# Side-Chain Changes in a Nanobody Against a DUF2277 Domain-Containing Protein from *Nocardia*

The target is a DUF2277 domain-containing protein from *Nocardia*, and the binder is a nanobody.

Target sequence: MGSNITLLRGLEPRATDQEIFAAAQEYVRKVGGLTGLSYVTKPAFDKAVAAVAEATTTLLAELPDHPIAATAEPPLRRSGDLV

Starting binder sequence: QVQLVESGGGLVQAGDSLRLSCAASGRTDGVRTRAWFRQAPGKEREFVAAILWFLGSTYYADSVRGRFTISKDNAKNTVNLRMNSLKSEDTAIYYCAAGRSFSPDKAPDPDSMAYWGQGTQVTVSS

Computed backbone of the complex, before any changes:
């Protein structure tokens, strides 16, 4: 399974909330050194993920359309919903 | 446009359990938080519980922590509230709400919710 931190600009259909949150979670977990969540780390993790997801959403909305073919689909599209 | 429909309310005895459900329909793009609020007669609408839809994280008001459980069903696009050890103080109209975000370091503000159900009455008699 590939990384959820991947190209989300120019996808058809456009990147979903699931894909944006998957990327945000992976980023925050990696930079925070988090292998699990505890009472102490859970609120900070959730706050950070929400902030990264919002910034990512804004970025994708404000960038011009990218003329790149979607050759590297996000992992969630290849393996289906992570349900 | 999101429609929220609550179900499961009713009259129960103190100490009983009850399960509320809230089904969402329509376009849920950008809906990232689902929550339950309640309003007792003569009181302001107050936060009960929230779930961050894509993270699965849950948050509770102090008055219900340990007794109530919020959960989701992705397949049915439904959020549930299991209420155990009900008290007369839990008597209220319970509202399902949905919005774009919820900050875990602040008390949820009803004004931050974009969509509301019509409410379901829960009455707990002693």
């Amino acid at each position: 399974m590939g990384s959820n931190i991947t190209l989300l600009r120019g996808l058809e259909p456009r990147a979903t909330d699931q894909e944006i949150f998957a990327a945000a979670q992976e980023y925050v977990r990696k930079v925070g050194g988090l292998t699990g969540l505890s009472y102490v780390t859970k609120p900070a993790f959730d706050k950070a993920v929400a902030a990264v997801a919002e910034a990512t959403t804004t970025l994708l909305a404000e960038l011009p359309d990218h003329p790149i073919a979607a050759t590297a689909e996000p992992p969630l599209r290849r393996s289906g919903d992570l349900v | 446009q999101v429609q929220l429909v609550e179900s499961g309310g009713g009259l129960v005895q103190a100490g009983d359990s009850l399960r509320l459900s809230c089904a969402a329909s329509g376009r849920t793009d950008g809906v990232r938080t689902r929550a339950w609020f309640r309003q007792a007669p003569g009181k302001e609408r107050e936060f009960v519980a929230a779930i961050l839809w894509f993270l699965g994280s849950t948050y509770y008001a102090d008055s219900v922590r340990g007794r109530f459980t919020i959960s989701k069903d992705n397949a049915k696009n439904t959020v549930n509230l299991r209420m155990n050890s009900l008290k007369s103080e839990d008597t209220a109209i319970y509202y399902c709400a949905a919005g774009r975000s919820f900050s875990p370091d602040k008390a949820p503000d009803p004004d931050s919710m974009a969509y509301w159900g019509q409410g379901t009455q829960v009455t707990v008699s002693s």

All structures and binding outcomes described here are computational predictions, not laboratory measurements.

## S103L

The first variant replaced the binder's S103, in CDR3, with leucine. It was predicted to bind better than the starting design and became the running best. S103 had made no steady contact with the target, whereas L103 packed against target residues A50, A51 and E54. The binder also shifted in the model: its F102 gained packing on A50 and A53, while R32 lost its packing on F21, its salt bridge with E54 and its H-bond to T57. A likely reason for the net gain is that leucine offered the alanines a nonpolar surface that serine lacked.

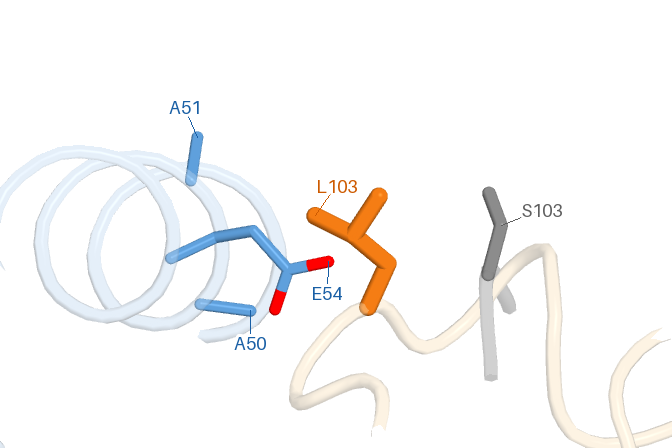
S103L, with the old side chain in gray, the new one in orange and target residues A50, A51 and E54 in blue; the old binder is laid onto the new pose. Each close-up shows one of several predicted models, with close polar atoms joined by dashes; the text goes by what most predictions agree on, which may be fewer bonds.

## F54L and P104Y

This variant changed F54 in CDR2 to leucine and P104 in CDR3 to tyrosine. The modelled interface deteriorated sharply, and the running best was kept. In that design, F54 packed on the target's D17, Q18 and F21, and P104 on K47 and A50. The variant had no dependable predicted placement, so its new contacts cannot be read. Leucine's lack of an aromatic ring beside F21 may have contributed, but the two changes were not separated.

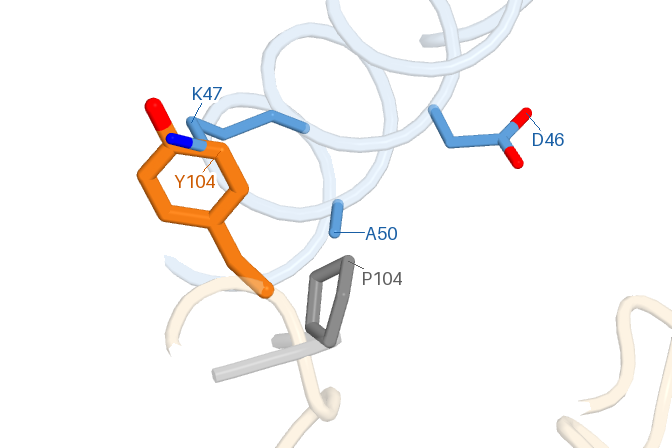
P104Y near target residues D46, K47 and A50, with the variant laid onto the earlier design's pose.

## S57N, F102S and P104D

Here S57 in CDR2 became asparagine, while F102 and P104 in CDR3 became serine and aspartate. The variant scored far below the running best and was set aside. Before the changes, S57 H-bonded to the target's K42 and D46, P104 packed on K47 and A50, and F102 packed on D17, A50 and A53. The backbone of F102 also H-bonded to E54. No reliable pose emerged for the variant. The small, polar serine could not replace the nonpolar surface of phenylalanine at 102, which is one plausible cause among three simultaneous changes.

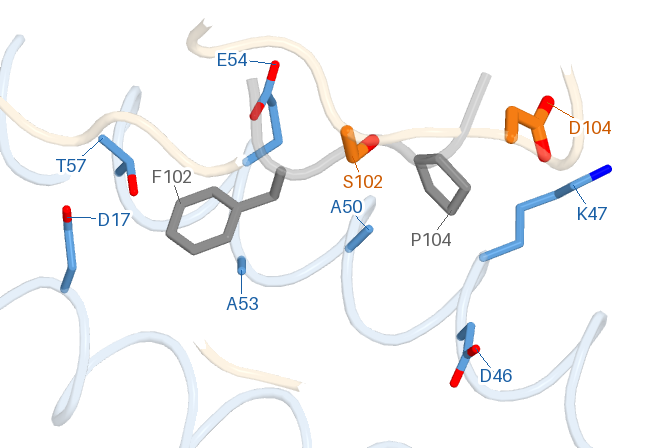
F102S and P104D near target residues D17, D46, K47, A50, A53, E54 and T57, with the variant laid onto the earlier design's pose.

## G30M and S57R

This variant placed methionine at position 30 in CDR1 and arginine at position 57 in CDR2. It was predicted to bind far worse, leaving the running best unchanged. G30 had used its backbone to H-bond to the target's D17, and S57 had H-bonded to K42 and D46. The model gave no trustworthy arrangement for the replacements. Both new side chains are much larger than the old ones, so crowding is a possible explanation, though neither change was tested alone.

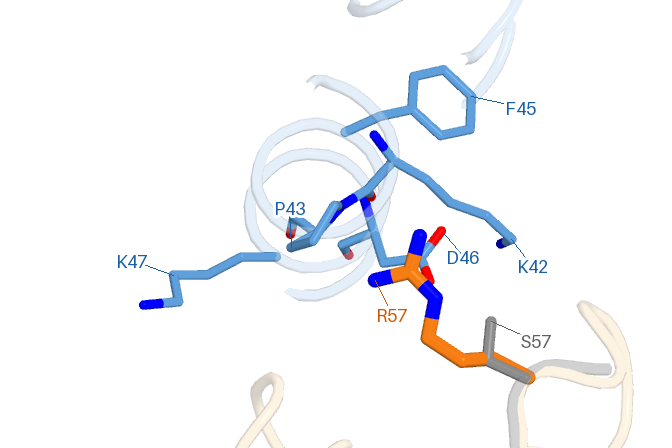
S57R near target residues K42, P43, F45, D46 and K47, with the variant laid onto the earlier design's pose.

## F54P, L55F and F102W

Two neighbouring CDR2 residues changed, F54 to proline and L55 to phenylalanine, together with F102 to tryptophan in CDR3. The modelled interface was much worse than that of the running best, which stayed in place. F54 had packed on the target's D17, Q18 and F21; L55 on F21, D46 and V49; and F102 on D17, A50 and A53, with a backbone H-bond to E54. The variant's position on the target was too uncertain to compare contacts. Losing the aromatic ring at 54 may have hurt, but the result belongs to all three changes together.

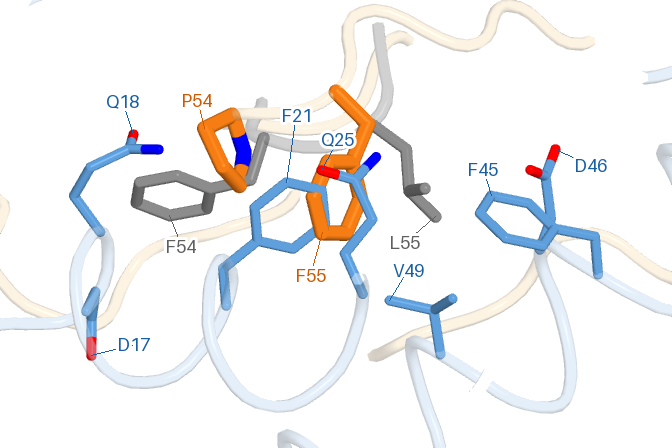
F54P and L55F near target residues D17, Q18, F21, Q25, F45, D46 and V49, with the variant laid onto the earlier design's pose.

## R34M and F102W

This variant combined R34M in CDR1 with F102W in CDR3. It scored above the running best and replaced it. Neither R34 nor M34 made a steady contact with the target. At 102, tryptophan kept the packing on D17, A50 and A53 and the backbone H-bond to E54, then added packing on I20, F21 and E54 and an H-bond to T57. The larger aromatic side chain probably helped by covering more of the target, although R34M was present too and its share is unknown.

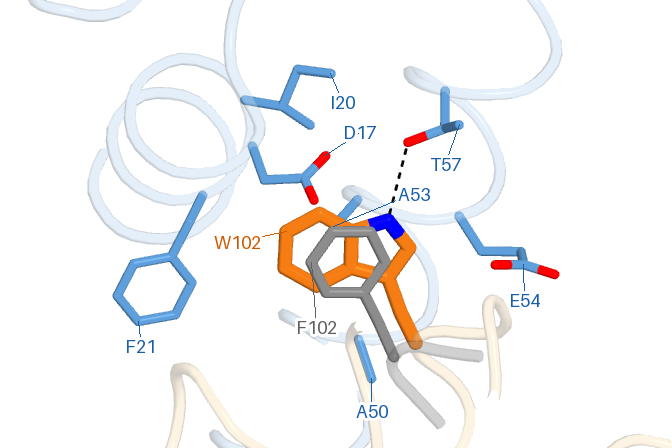
F102W near target residues D17, I20, F21, A50, A53, E54 and T57.

## R32I, F54Y and S57E

Three positions changed here: R32 in CDR1 to isoleucine, and F54 and S57 in CDR2 to tyrosine and glutamate. The variant was predicted to bind far worse, and the running best was retained. R32 had packed on and formed a salt bridge with the target's D17, F54 had packed on D17, Q18 and F21, and S57 had H-bonded to D46. No confident placement was available for the new side chains. Uncharged isoleucine cannot form the salt bridge with D17, and glutamate would bring negative charge near D46. Either could have contributed, as could F54Y.

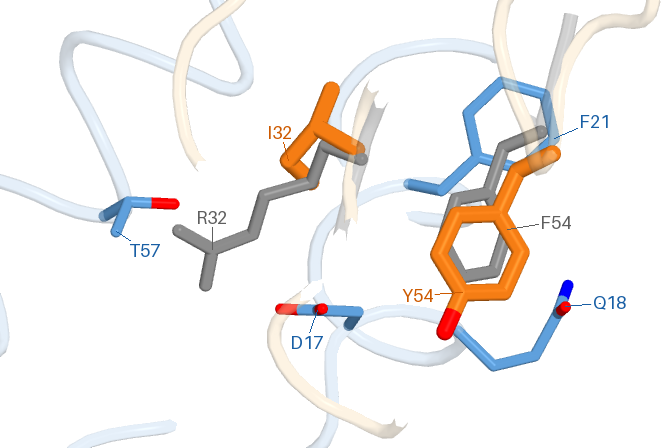
R32I and F54Y near target residues D17, Q18, F21 and T57, with the variant laid onto the earlier design's pose.

## F54L, S101I and L103F

This variant changed F54 in CDR2 to leucine, and S101 and L103 in CDR3 to isoleucine and phenylalanine. It scored far below the running best and was not carried forward. F54 had packed on the target's D17, Q18 and F21, S101 had H-bonded to E54, and L103 had packed on A50, A51 and E54. The predicted pose was again too unsure to show what replaced these contacts. Isoleucine's side chain cannot H-bond to E54 as serine's did, a possible part of a loss shared among three changes.

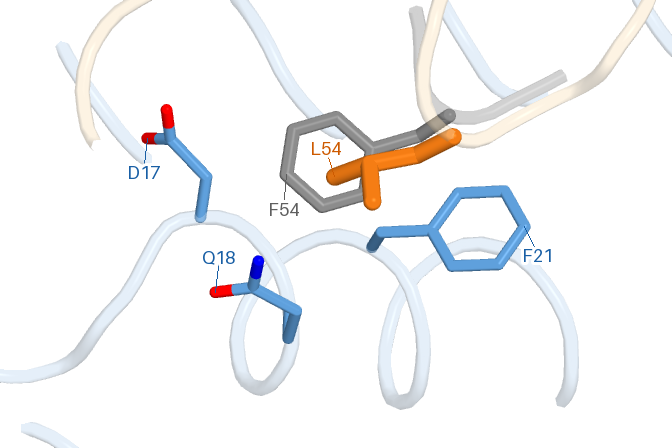
F54L near target residues D17, Q18 and F21.

## R100K, P104A and P108M

All three changes fell in CDR3: R100 to lysine, P104 to alanine and P108 to methionine. The modelled interface improved, and this variant became the running best. The contacts do not explain why. R100 and P108 had no steady contact with the target before or after their changes, and P104 had only grazed A50, a touch that A104 did not keep. The benefit therefore belongs to the group, with no basis for choosing among its members.

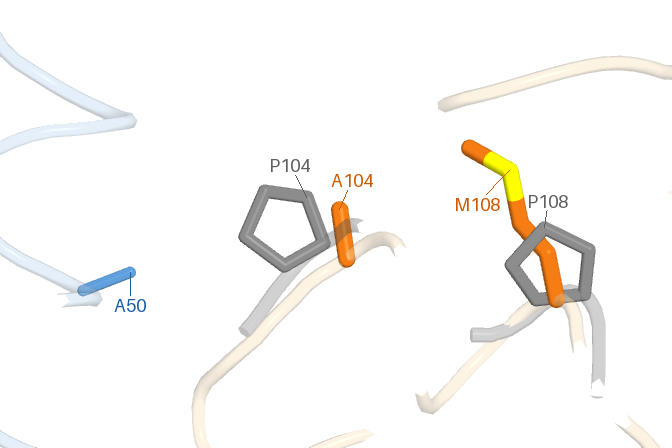
P104A and P108M, with target residue A50.

## V31I

A single change in CDR1 replaced V31 with isoleucine. The variant scored level with the running best, which was kept. Both side chains only brushed the target's D17. Valine and isoleucine are similar nonpolar residues, so a near-neutral result is unsurprising at the edge of the interface.

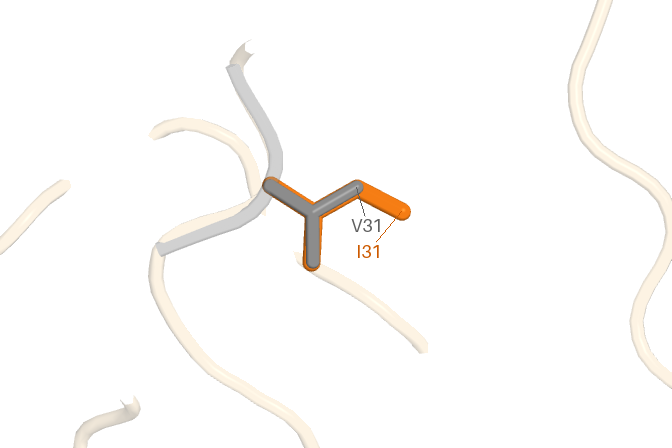
V31I, with no target residue close enough to be drawn.

## L55Y and L103K

This variant introduced tyrosine at position 55 in CDR2 and lysine at 103 in CDR3. It was predicted to bind far worse than the running best, which remained in use. Y55 kept L55's packing on the target's F21, D46 and V49, and its side chain gained an H-bond to the backbone of D46. The binder's S57 also gained an H-bond to K42. K103, however, packed only on E54, whereas L103 had packed on both A50 and E54. Trading a nonpolar side chain for a charged one near A50 may have been costly, but L55Y cannot be cleared of blame.

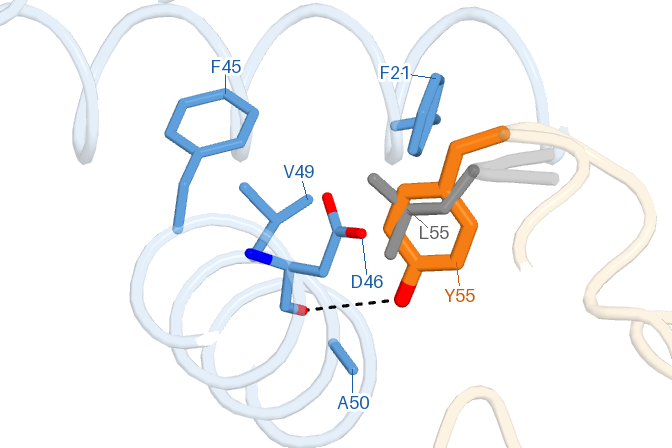
L55Y near target residues F21, F45, D46, V49 and A50.

## F54W

Here F54 in CDR2 alone became tryptophan. The prediction was essentially unchanged, and the running best stayed as it was. W54 packed on the same target residues as F54 had: D17, Q18 and F21. Both side chains are large, aromatic and mostly nonpolar, which probably accounts for the similar result.

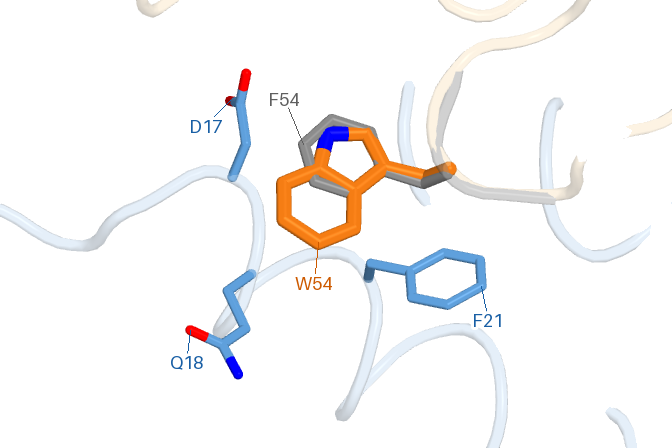
F54W near target residues D17, Q18 and F21.

## F54I, W102F and D105E

This variant changed F54 in CDR2 to isoleucine, and W102 and D105 in CDR3 to phenylalanine and glutamate. The modelled interface deteriorated greatly, so the running best was retained. I54 lost packing on the target's Q18. F102 kept packing on D17, A50 and A53 and the backbone H-bond to E54, but lost packing on I20, F21 and E54 and the H-bond to T57. Position 105 had no steady contact either way. Elsewhere, L103 gained packing on A51, while G30 lost its backbone H-bond to D17 and L55 its packing on V49. Reduced aromatic coverage is a reasonable explanation, without separating the changes.

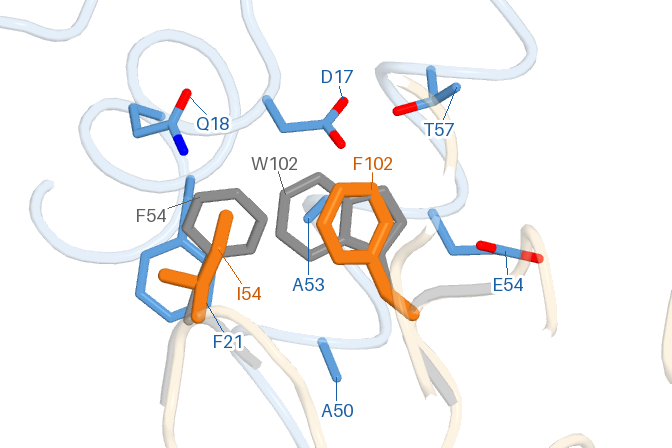
F54I and W102F near target residues D17, Q18, F21, A50, A53, E54 and T57.

## S57Y, S101R and L103K

Tyrosine replaced S57 in CDR2, while arginine and lysine replaced S101 and L103 in CDR3. The variant was predicted to bind far worse and was dropped. Y57 lost S57's H-bond to the target's D46. R101 exchanged S101's H-bond to E54 for packing and a salt bridge with that residue, while K103 kept packing on A50 but lost it on E54. The added salt bridge evidently did not offset the combined cost, which may include the loss of leucine's nonpolar side chain.

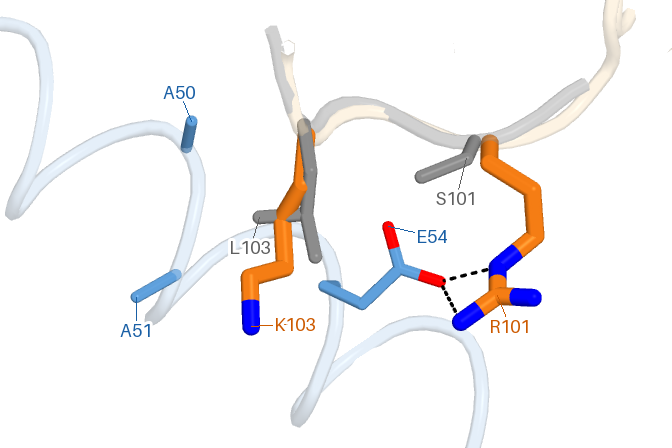
S101R and L103K near target residues A50, A51 and E54.

## L55N and L103W

This variant put asparagine at position 55 in CDR2 and tryptophan at 103 in CDR3. It scored far below the running best, which was kept. N55 still packed on the target's F21 and gained an H-bond to D46, but lost packing on D46 and V49. W103 packed on K47, A50 and A51, no longer on E54. The binder's Y59 gained an H-bond to D46, while S101 and the backbone of W102 lost theirs to E54. Polar asparagine was probably a poorer match for V49 than leucine, though L103W may also have done harm.

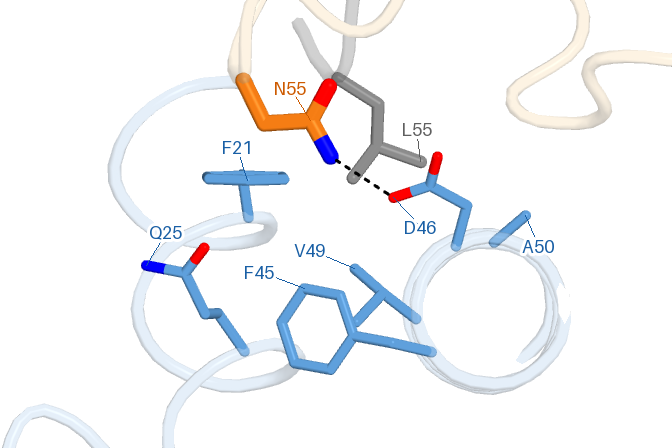
L55N near target residues F21, Q25, F45, D46, V49 and A50.

## W102R

This variant changed only W102, in CDR3, to arginine. It was predicted to bind far worse, and the running best held. R102 formed salt bridges with the target's D17 and E54, and its side chain H-bonded to the backbone of A53. It kept packing on A53, the H-bond to T57 and the backbone H-bond to E54. Packing on D17, I20, F21, A50 and E54 disappeared, as did G30's backbone H-bond to D17. The new charge pairs apparently could not make up for the lost aromatic packing.

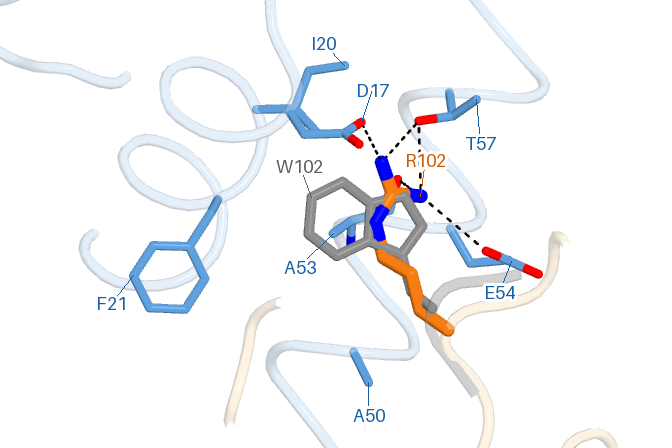
W102R near target residues D17, I20, F21, A50, A53, E54 and T57.

## W102Y

Tyrosine replaced W102 in this single-change variant. Its modelled interface was far worse than the running best, which was left unaltered. Y102 gained an H-bond to the target's D17 and kept packing on A50 and A53 and the backbone H-bond to E54. It lost packing on D17, I20, F21 and E54, along with the H-bond to T57. Tyrosine is aromatic but smaller than tryptophan, so reduced coverage probably mattered.

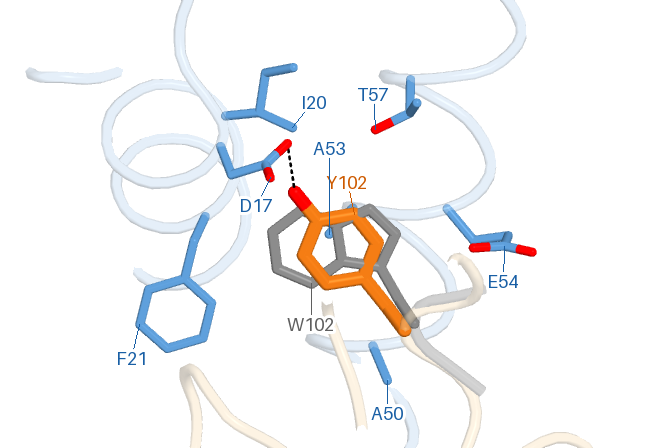
W102Y near target residues D17, I20, F21, A50, A53, E54 and T57.

## Final design

The overall best design was the variant carrying R100K, P104A and P108M on top of S103L, R34M and F102W. It was predicted to bind far better than the starting design.

Final binder sequence: QVQLVESGGGLVQAGDSLRLSCAASGRTDGVRTMAWFRQAPGKEREFVAAILWFLGSTYYADSVRGRFTISKDNAKNTVNLRMNSLKSEDTAIYYCAAGKSWLADKAMDPDSMAYWGQGTQVTVSS

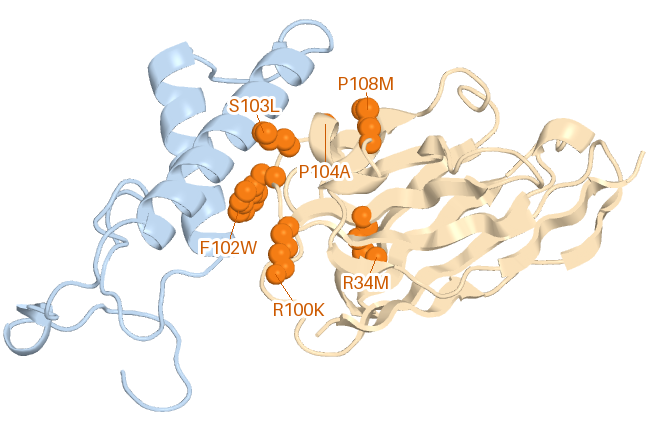
The whole final complex, with the target in pale blue, the binder in pale orange and the side chains that differ from the start as orange spheres.

## What this target wants from a binder

The predictions favor a large aromatic anchor at binder position 102, set among the target's D17, I20, F21, A50, A53, E54 and T57. Tryptophan is the clearest choice: arginine and tyrosine each fared far worse when tested alone. New polar contacts there were no substitute for its broad packing.

Position 54 favors a large, nonpolar aromatic side chain against D17, Q18 and F21. Phenylalanine and tryptophan were interchangeable in the model. Leucine, isoleucine, proline and tyrosine appeared only in combinations that failed, so their individual effects remain uncertain.

Leucine is favored at 103, beside A50 and E54, where it outperformed serine in a single change. Leucine also suits 55, against F21, D46 and V49. Replacements for either leucine accompanied large predicted losses, but always alongside other changes.

The supporting polar contacts are best kept: R32's positive charge facing D17, small H-bonding serines at 57 and 101 facing D46 and E54, and G30's backbone H-bond to D17. The evidence for these is also from combined changes. Overall, the predictions advise against giving up nonpolar coverage around F21 and A50 merely to add a charge or an H-bond.